# Reading a Nanobody Interface on a Cro/Cl Family Transcriptional Regulator

Target, the Cro/Cl family transcriptional regulator from Gammaproteobacteria bacterium: MQGVPLKQLVAELGPAKVGKMLGVSHQGITKAVEAGRDIVITLLSDGKAKGVERSEFPKAKKKAAPD

Starting nanobody, numbered sequentially from its first residue: DVQLVESGGGLVQAGGSLRVSCAASGRTSDIIVVGWFRQAPGKEREFVAAIIWNGGSTYYADSVKGRFTISRDSAKNTVYLQMNSLKPEDTAVYYCAAIEVPDDENDDDYEPANYWGQGTQVTVSS

Modelled complex:
Amino acid sequence: MQGVPLKQLVAELGPAKVGKMLGVSHQGITKAVEAGRDIVITLLSDGKAKGVERSEFPKAKKKAAPD
Amino acid sequence: DVQLVESGGGLVQAGGSLRVSCAASGRTSDIIVVGWFRQAPGKEREFVAAIIWNGGSTYYADSVKGRFTISRDSAKNTVYLQMNSLKPEDTAVYYCAAIEVPDDENDDDYEPANYWGQGTQVTVSS
């Protein structure tokens, strides 16, 4: 899979399985999804999964947290 | 452990079609993703397609999108790659690979297990 949004993959597999696939705690996955981080998941040529985060320059302003 | 065996490779003319198969055996319950990769001589191995084992969602490299279809037969633990409109540049050894993660409680120190098949040759002549 190439460039699958982290949120989409978590919706399909759950944060625990995605975390194990990436070597990240399920809490780290959940926090990244909740923060709206622009992370995409890619399978590498060795068959391992990797997350790549995109960052605009300058960074887009988020109307983020409800507080 | 999981074992993967590819089959169905062969020689086909450009514009033709071929289906390759990846049969999974052994302890398959923890497989979460199966993917197809390919490697042409003198080139790096590249991603072709993937399927989520239980959910069935499919993903493709841009170079094969619209021409290749990945699918799964859960009754046979077999993943297929249907290759249509084949081009000479599709010539490669095609490998299937699986990602396995255990369904357990501790995710802090885990590394996923990866399994690979032996490969099946696909040759597309002009």

Every structure and every binding outcome described here is the output of a structure prediction model, not a laboratory measurement.

## Pro112Ile

The starting design is the first current lead. Its Pro112, in CDR3, packs against Met21 of the target. What happens when this compact ring gives way to isoleucine, which is also hydrophobic but more flexible?

Result: a large predicted loss, so the current lead stays as it is. The model no longer places the complex with confidence, so there are no new contacts to read. Both residues are greasy, so hydrophobicity alone cannot account for the drop; the rigidity that proline gives the loop may matter here.

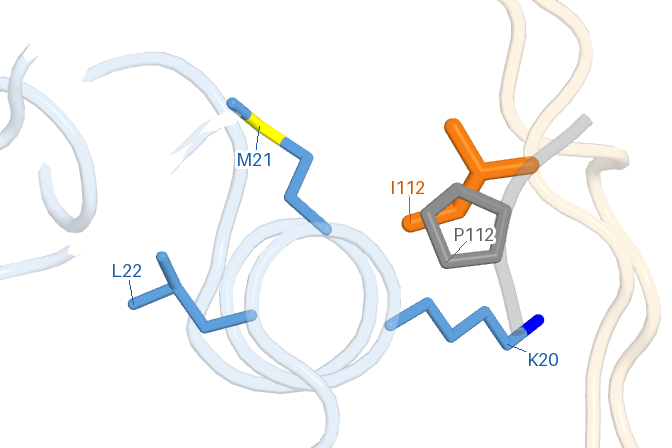
Close-up of Pro112Ile near target residues Lys20, Met21 and Leu22, with the old side chain in gray, the new one in orange and the target in blue. Only one of the repeated predictions is pictured each time, with dashes for its possible hydrogen bonds; the text counts only contacts that most of the models share.

## Asp103Arg

Asp103, also in CDR3, makes only slight contact with the target's Lys20. Does it matter if this negative side chain becomes a positive one?

Result: the variant is less likely to bind, by the model, and the lead is kept. Arg103 finds no lasting contact. Nearby, Pro102 loses its backbone hydrogen bond to Lys20, Asp104 loses its salt bridge with the same lysine, and Asn114 loses its hydrogen bond to the backbone of Gly47. The one gain is a backbone hydrogen bond from Tyr60 to Gln2. A likely reason is repulsion between the new arginine and Lys20.

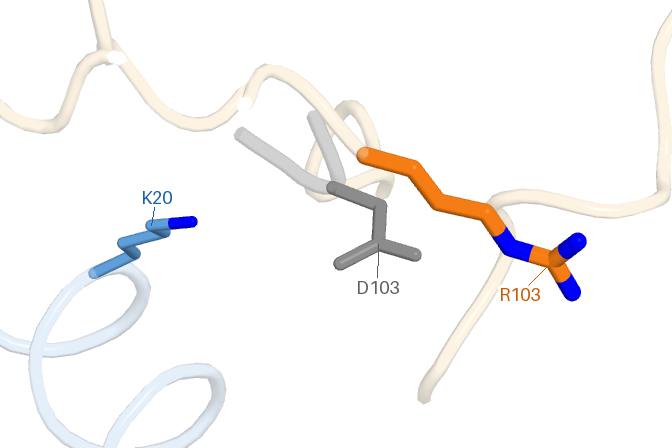
Close-up of Asp103Arg near target residue Lys20.

## Ile52Gln

Ile52 sits in CDR2 and packs on Glu12 and Leu13 of the target. Can a polar glutamine of similar reach do its job?

Result: a large predicted loss; the lead does not change. The model cannot settle on a binding arrangement, so what Gln52 would touch is unknown. A plausible reading is that a polar amide is a poor replacement for a hydrophobic side chain beside Leu13.

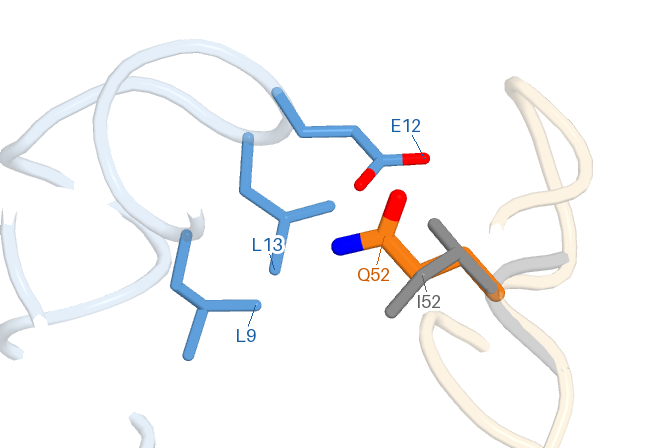
Close-up of Ile52Gln, laid onto the earlier design's pose, near target residues Leu9, Glu12 and Leu13.

## Ile52Leu/Ile99Pro/Tyr110Phe

Here three mutations arrive together. Ile52 packs on Glu12 and Leu13, Ile99 in CDR3 packs on Met21, and Tyr110, further along CDR3, lightly touches Lys20. Do leucine, proline and phenylalanine, all hydrophobic, preserve the interface?

Result: by the model, this variant is far less likely to bind, and the lead remains. The predicted complex is too uncertain to give contacts for any of the three. The loss cannot be assigned to one mutation, although proline restricts the backbone and could disturb CDR3.

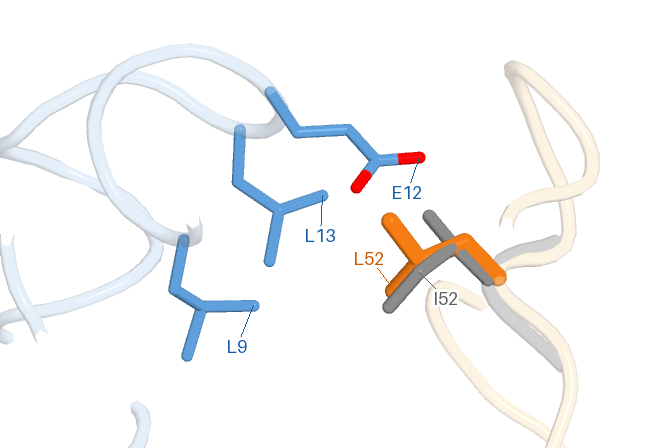
Close-up of Ile52Leu, laid onto the earlier design's pose, near target residues Leu9, Glu12 and Leu13.

## Ile99Val

Now Ile99 changes alone. It packs on the target's Met21, and valine has the same branched, greasy character with one carbon fewer. Is that carbon important?

Result: again a large predicted loss, and the lead holds. No reliable placement emerges, so the contacts do not explain why so small a trim costs so much. The most that can be inferred is that the shorter side chain fills the space beside Met21 less well.

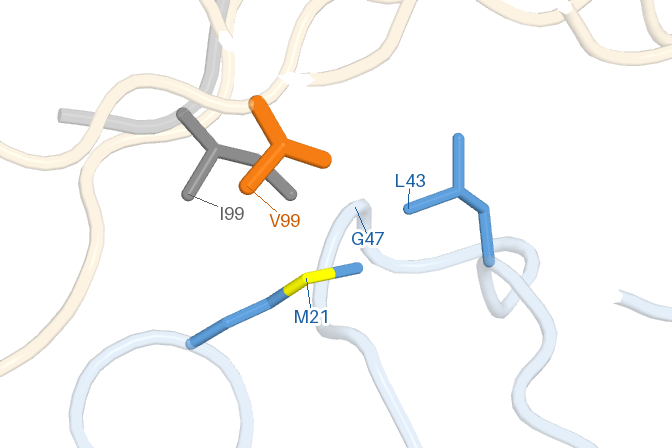
Close-up of Ile99Val near target residues Met21, Leu43 and Gly47.

## Ser57Gly

Ser57 in CDR2 reaches the target's Glu12 twice, with a hydrogen bond from its backbone and another from its side chain. What does the interface lose if glycine removes the side chain?

Result: there is essentially no predicted change, and the lead is retained. Gly57 keeps the backbone hydrogen bond to Glu12. The side-chain bond therefore seems to add little in this setting.

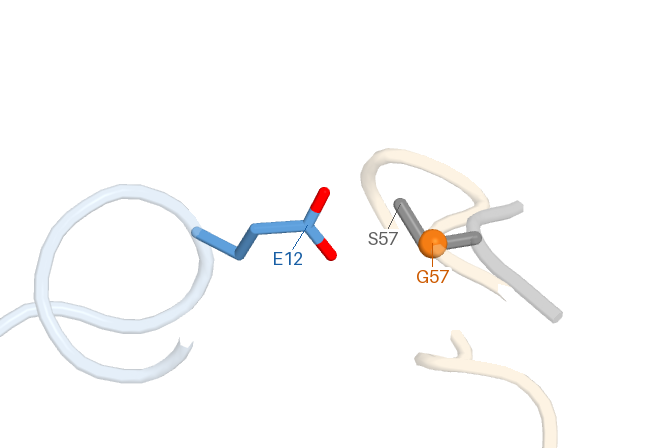
Close-up of Ser57Gly near target residue Glu12.

## Tyr59Phe/Val101Gln/Glu105Trp

Tyr59, at the end of CDR2, packs on Val4 and hydrogen-bonds to Gln8 and Glu12. Val101 in CDR3 packs on Lys17, Lys20 and Met21, while Glu105 only grazes Lys20. Can the interface absorb a lost hydroxyl, a new amide and a new tryptophan at once?

Result: a large predicted loss, with the lead untouched. The model offers no dependable pose. Phe59 cannot make the hydrogen bonds of Tyr59's hydroxyl, which may contribute, but the three mutations cannot be separated.

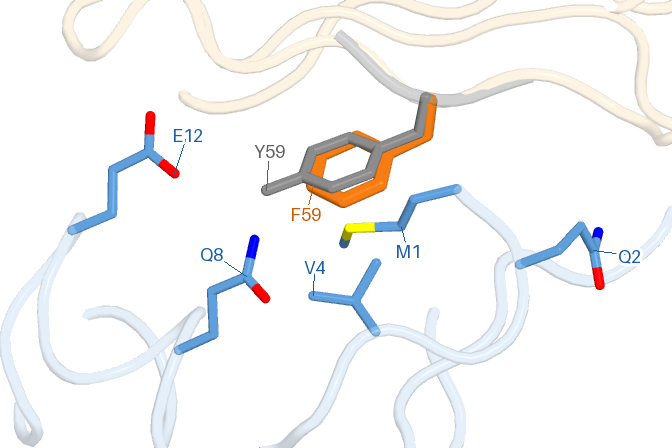
Close-up of Tyr59Phe, laid onto the earlier design's pose, near target residues Met1, Gln2, Val4, Gln8 and Glu12.

## Gly55Asn/Ser57Glu/Pro102Asn

Gly55 lies close to Glu12 with little real contact, Ser57 hydrogen-bonds to that same glutamate, and Pro102 makes a backbone hydrogen bond to Lys20. How does the site take two polar amides and an added negative charge?

Result: the variant is much less likely to bind, by the model, and is not adopted. Its contacts cannot be read with any confidence. Glu57 would bring a negative charge towards the negative Glu12, a probable source of repulsion, though the other two mutations may share the blame.

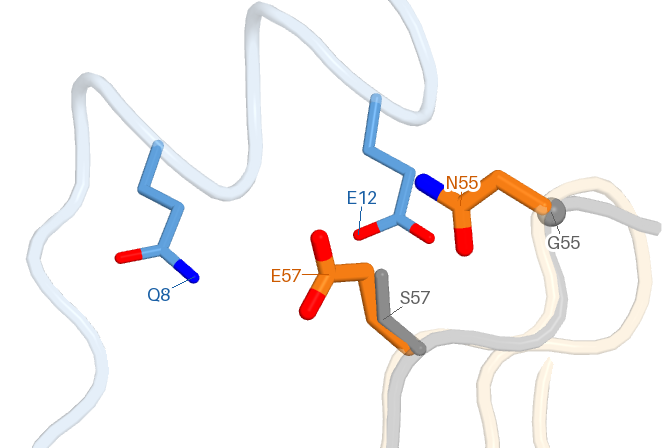
Close-up of Ser57Glu and Gly55Asn, laid onto the earlier design's pose, near target residues Gln8 and Glu12.

## Asp104Leu

Asp104 in CDR3 holds the target's Lys20 with a salt bridge and a backbone hydrogen bond. Would a hydrophobic leucine serve as well?

Result: a predicted loss, and the lead stands. Leu104 has only marginal contact with Lys20. Pro102 also gives up its backbone hydrogen bond to Lys20, and Asn114 its hydrogen bond to the backbone of Gly47. The simplest inference is that leucine, being uncharged, cannot replace the attraction between aspartate and lysine.

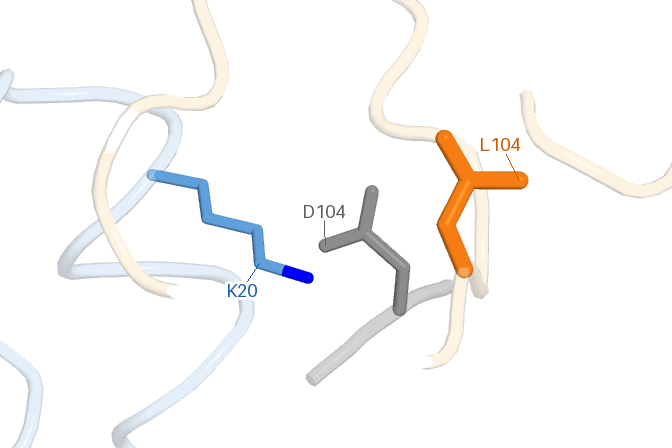
Close-up of Asp104Leu near target residue Lys20.

## Gly55Ser/Tyr59Gly/Tyr110Val

Gly55 has slight contact with Glu12 and Tyr110 with Lys20, whereas Tyr59 packs on Val4 and hydrogen-bonds to Gln8 and Glu12. What is the balance when two small side chains come in and a large one goes?

Result: this variant is less likely to bind, by the model, so the lead persists. Ser55 now packs on Glu12 and Val110 on Lys20, while Phe37 gains Leu43 and Ile52 gains Leu9. Against that, Gly59 is left with a faint contact at Gln2, Phe47 leaves Gln2, and Lys20 loses both the Pro102 backbone hydrogen bond and the Asp104 salt bridge. Glycine's missing side chain may explain part of the loss, but the variant does not isolate it.

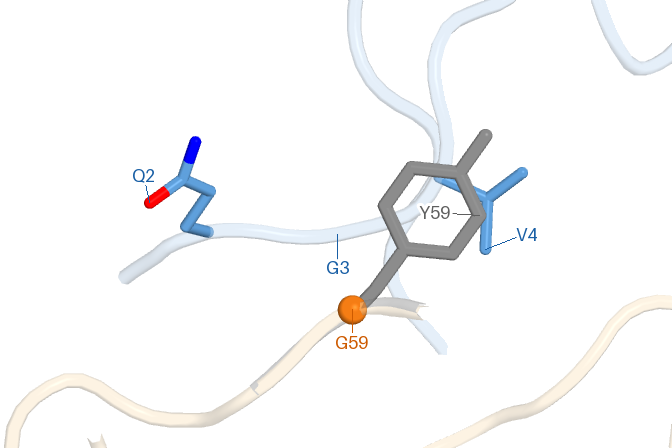
Close-up of Tyr59Gly, with the old binder laid onto the new pose, near target residues Gln2, Gly3 and Val4.

## Tyr59Asn

Position 59 now changes alone. Tyr59 packs on Val4 and hydrogen-bonds to Gln8 and Glu12. Can the much smaller asparagine make up for those contacts?

Result: a predicted gain, and Tyr59Asn joins the current lead. Asn59 packs on Met1, Gln2 and Val4, and its side chain hydrogen-bonds to the backbone of Gln2. Val33 also gains contact with Met1, and Phe37 with Leu43. A small polar side chain appears to suit this stretch of the target, where it can both pack and hydrogen-bond.

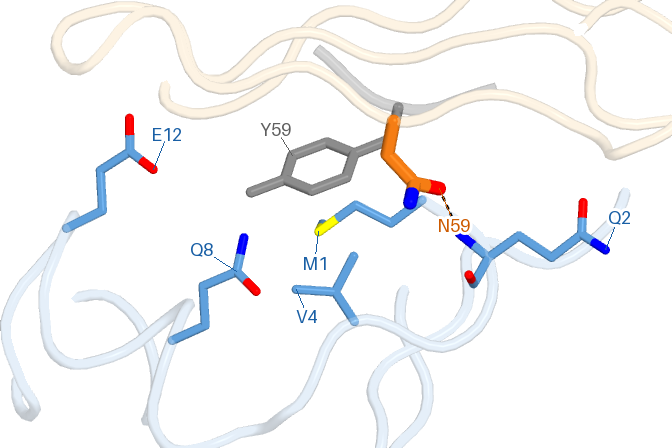
Close-up of Tyr59Asn near target residues Met1, Gln2, Val4, Gln8 and Glu12.

## Ile52Tyr

In the current lead, Ile52 packs on Leu13. What does a larger, aromatic tyrosine do in the same place?

Result: the variant is more likely to bind, by the model, and becomes the current lead, now carrying Ile52Tyr and Tyr59Asn. Tyr52 packs on Val4, Leu9 and Met21. Ile32 picks up Lys17, Val33 exchanges Met1 for Leu43, and Phe37 adds Leu44, while Phe47 lets go of Met1 and Gln2. The likely advantage is size: the broad aromatic ring can cover more of the target's hydrophobic surface.

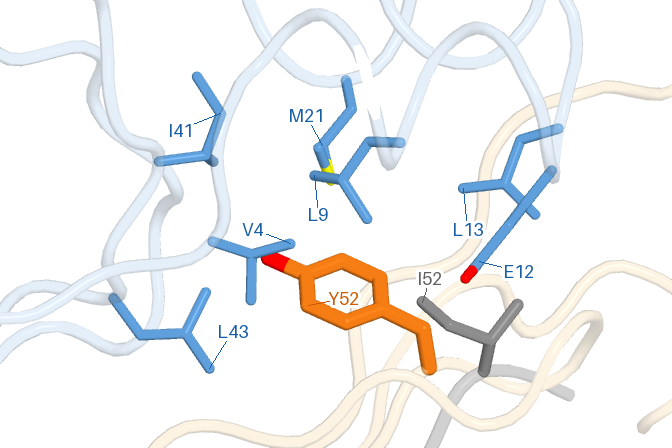
Close-up of Ile52Tyr near target residues Val4, Leu9, Glu12, Leu13, Met21, Ile41 and Leu43.

## Asn59Phe/Ile99Arg/Asp107Ser

In this lead, Asn59 packs on Gly3 and hydrogen-bonds to its backbone. Ile99 packs on Met21, Lys48 and Ala49, and Asp107 in CDR3 both packs on and hydrogen-bonds to His26. Does the binding mode survive when all three change?

Result: a large predicted loss; the lead is unchanged. The binder takes up a different pose. Phe59 packs on Pro5, Lys7 and Gln8, and Arg99 packs on Leu13, Gly14 and Pro15 while hydrogen-bonding to the backbone of Ala11 and Glu12. Ser107 makes a backbone hydrogen bond to His26 and a side-chain one to Gln27. A charged arginine is probably ill suited to the hydrophobic spot that Ile99 fills, though the mutations are not tested apart.

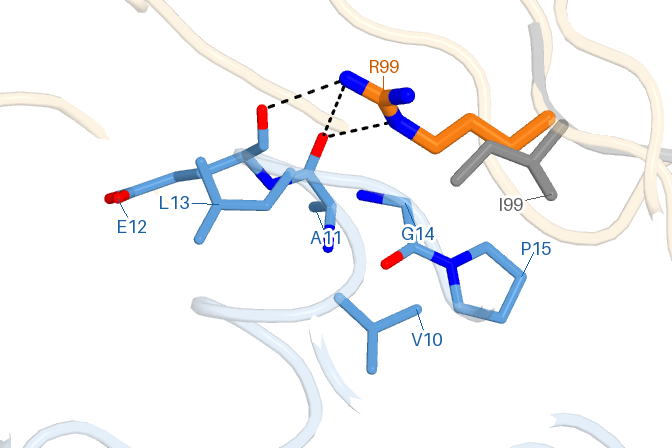
Close-up of Ile99Arg, with the old binder laid onto the new pose, near target residues Val10, Ala11, Glu12, Leu13, Gly14 and Pro15.

## Asn54Gly/Pro102Gln/Asn114Tyr

Asn54 in CDR2 packs on Leu13, Pro102 makes a backbone hydrogen bond to Lys20, and the side chain of Asn114, late in CDR3, hydrogen-bonds to the backbone of Gly47. What follows from trimming the first, opening the second and enlarging the third?

Result: a predicted gain, and all three mutations enter the current lead. Gly54 keeps only light contact with Glu12 and Leu13, and Gln102 retains the backbone hydrogen bond. Tyr114 packs on Gly47 and Lys48, and Gly55 adds a backbone hydrogen bond to Glu12. Phe37 loses Leu44, and the Asp104 salt bridge disappears. Tyr114's larger packing surface is a reasonable candidate for the benefit, but the credit belongs to the set.

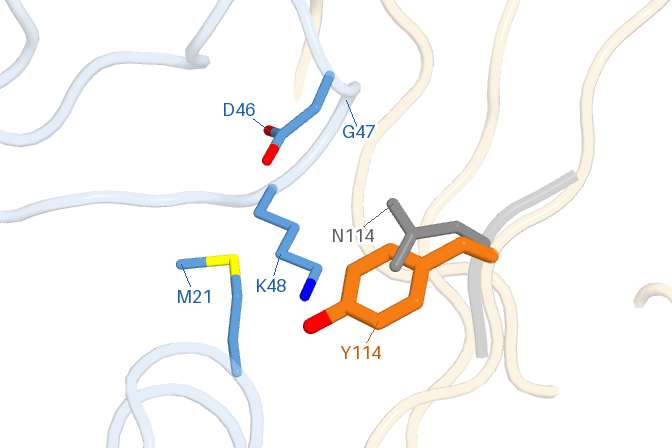
Close-up of Asn114Tyr near target residues Met21, Asp46, Gly47 and Lys48.

## Gly55Ala/Asn59Asp/Asp104Gly

In the current lead, Gly55 makes a backbone hydrogen bond to Glu12, Asn59 packs on Gly3 and Val4 and hydrogen-bonds to Thr42, and Asp104 is only loosely in touch with Lys20. Where do a methyl group, a new charge and a lost charge leave the design?

Result: the prediction is about level, and the lead is not replaced. Ala55 keeps its hydrogen bond and packs on Glu12. Asp59 packs on Gln2, Gly3 and Val4 and hydrogen-bonds to the backbone of Gly3, while Gly104 makes a backbone hydrogen bond to Lys20. Phe47 gains Gln2, but Ser57 loses Val4 and Asp103 loses Lys17. Gains and losses may simply offset one another.

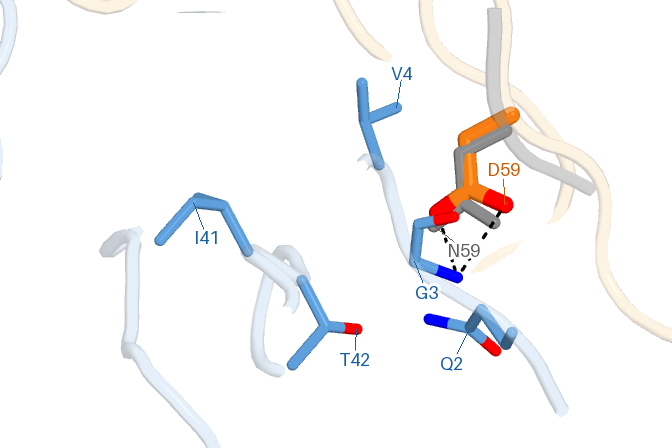
Close-up of Asn59Asp near target residues Gln2, Gly3, Val4, Ile41 and Thr42.

## Ile32Ala/Tyr52Ile/Pro112Gly

Ile32 in CDR1 packs on Leu13, Lys17 and Met21; Tyr52 packs on Val4, Leu9 and Met21; Pro112 packs on Met21. Can the interface manage with a smaller residue at each of these positions?

Result: a large predicted loss, and the lead stands. No trustworthy pose is found. All three replacements remove bulk that meets Met21, which probably weakens hydrophobic packing, but their shares cannot be told apart.

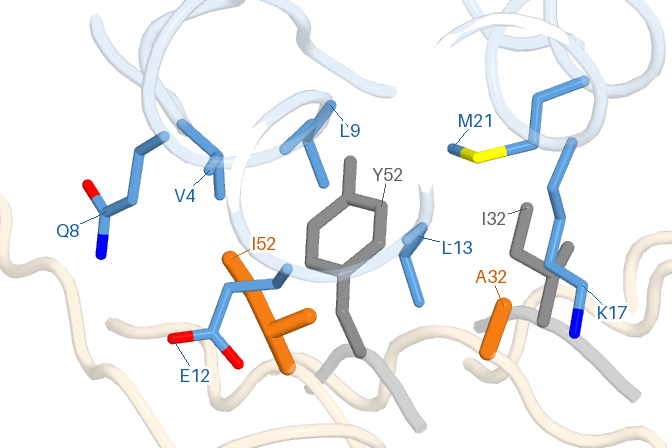
Close-up of Tyr52Ile and Ile32Ala near target residues Val4, Gln8, Leu9, Glu12, Leu13, Lys17 and Met21.

## Tyr52Ser

Tyr52 alone is now cut back to serine, giving up its packing on Val4, Leu9 and Met21. Is a small hydroxyl enough?

Result: the variant is less likely to bind, by the model, so Tyr52 remains in the lead. Ser52 hydrogen-bonds to Glu12, and Gly56 gains a backbone hydrogen bond to the same residue as Gly55 loses its own. Ile32 also loses contact with Leu13 and Lys17. One new hydrogen bond seems not to repay the lost aromatic packing.

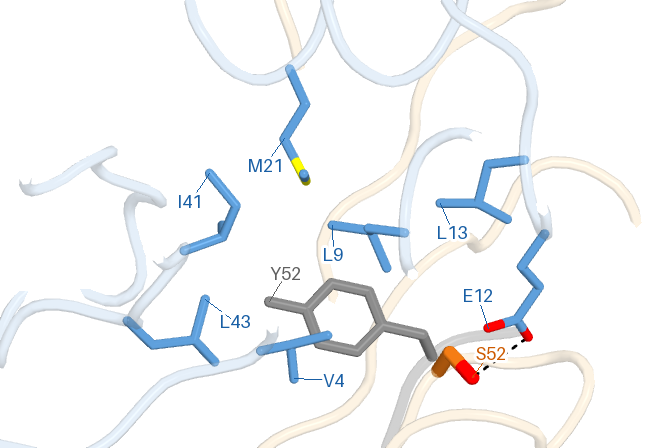
Close-up of Tyr52Ser near target residues Val4, Leu9, Glu12, Leu13, Met21, Ile41 and Leu43.

## Gly56Arg

Gly56 in CDR2 lies near Glu12 with minimal contact. Does a long, positive arginine find the negative glutamate?

Result: no real change is predicted, and the lead is kept. Arg56 has no firmer hold on Glu12 than glycine had. Elsewhere, Phe37 gains Leu44, Tyr52 gains Leu13 and Asp104 regains its salt bridge with Lys20, but Gly55 loses its backbone hydrogen bond to Glu12. Opposite charges alone evidently do not secure a contact here.

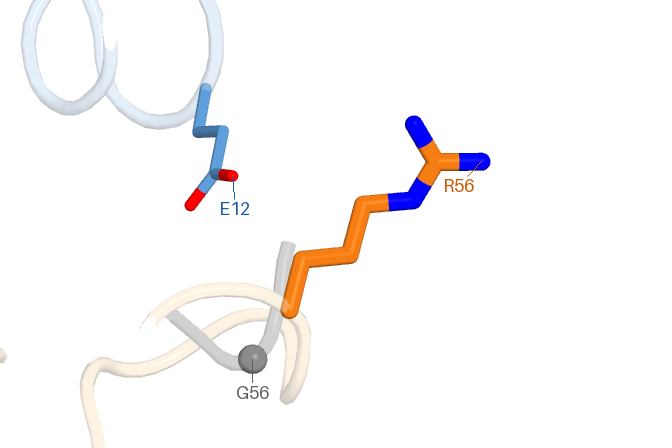
Close-up of Gly56Arg near target residue Glu12.

## Thr58Asn

Thr58, also in CDR2, has only a glancing contact with Val4. Does asparagine make more of the position?

Result: the two designs are predicted to be roughly equal, and the lead is not displaced. Asn58 touches Val4 as lightly as threonine did. Tyr52 gains Leu13 and Tyr110 gains Ser25, yet these extra contacts bring no clear predicted benefit. The position probably sits too far to the side to matter much.

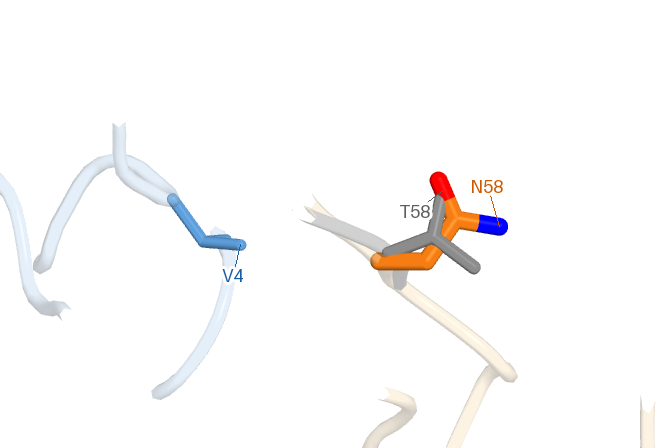
Close-up of Thr58Asn near target residue Val4.

## The final design

The best design overall is the lead that carries Ile52Tyr, Asn54Gly, Tyr59Asn, Pro102Gln and Asn114Tyr. The model rates it far more likely to bind than the starting nanobody, and predicts its interface with confidence.

Final nanobody: DVQLVESGGGLVQAGGSLRVSCAASGRTSDIIVVGWFRQAPGKEREFVAAIYWGGGSTNYADSVKGRFTISRDSAKNTVYLQMNSLKPEDTAVYYCAAIEVQDDENDDDYEPAYYWGQGTQVTVSS

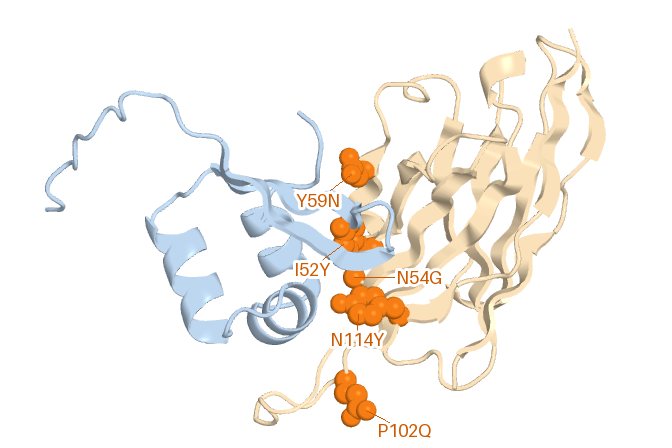
The whole final complex, with the target in pale blue, the binder in pale orange and the side chains that differ from the start shown as orange spheres.

## What this target wants from a binder

The predictions favor a hydrophobic center built around the target's Met21, with Leu9, Leu13 and Leu43 nearby. Binder positions 32, 52, 99, 101 and 112 meet this area. Position 52 favors a large aromatic: tyrosine improves on isoleucine, while glutamine and serine each lose when tested alone. Position 99 favors isoleucine, since even valine is costly by itself. Position 112 favors proline over isoleucine; glycine fails there only in company. The evidence for Ile32 and Val101 also comes only from combined mutations.

At position 59, near Gln2, Gly3 and Val4, a small polar side chain is favored. Asparagine improves on tyrosine in a direct test, and aspartate appears in a combination that holds level. Phenylalanine and glycine appear only in losing combinations.

Around Lys20, the predictions favor avoiding positive charge at position 103 and keeping aspartate rather than leucine at 104. That second preference is conditional: glycine at 104 is tolerated within a later combination, in a lead whose salt bridge is already gone. Near Gly47 and Lys48, tyrosine at 114 is promising, but its gain is shared with two other mutations.

The CDR2 edge facing Glu12 is more forgiving. Glycine at 57, arginine at 56 and asparagine at 58 change little, although a glutamate at 57 is best avoided, with the caution that it was tried only alongside others. Framework residues Phe37, Arg45, Phe47 and Trp116 also line the predicted interface, but none is mutated here, so their importance remains open.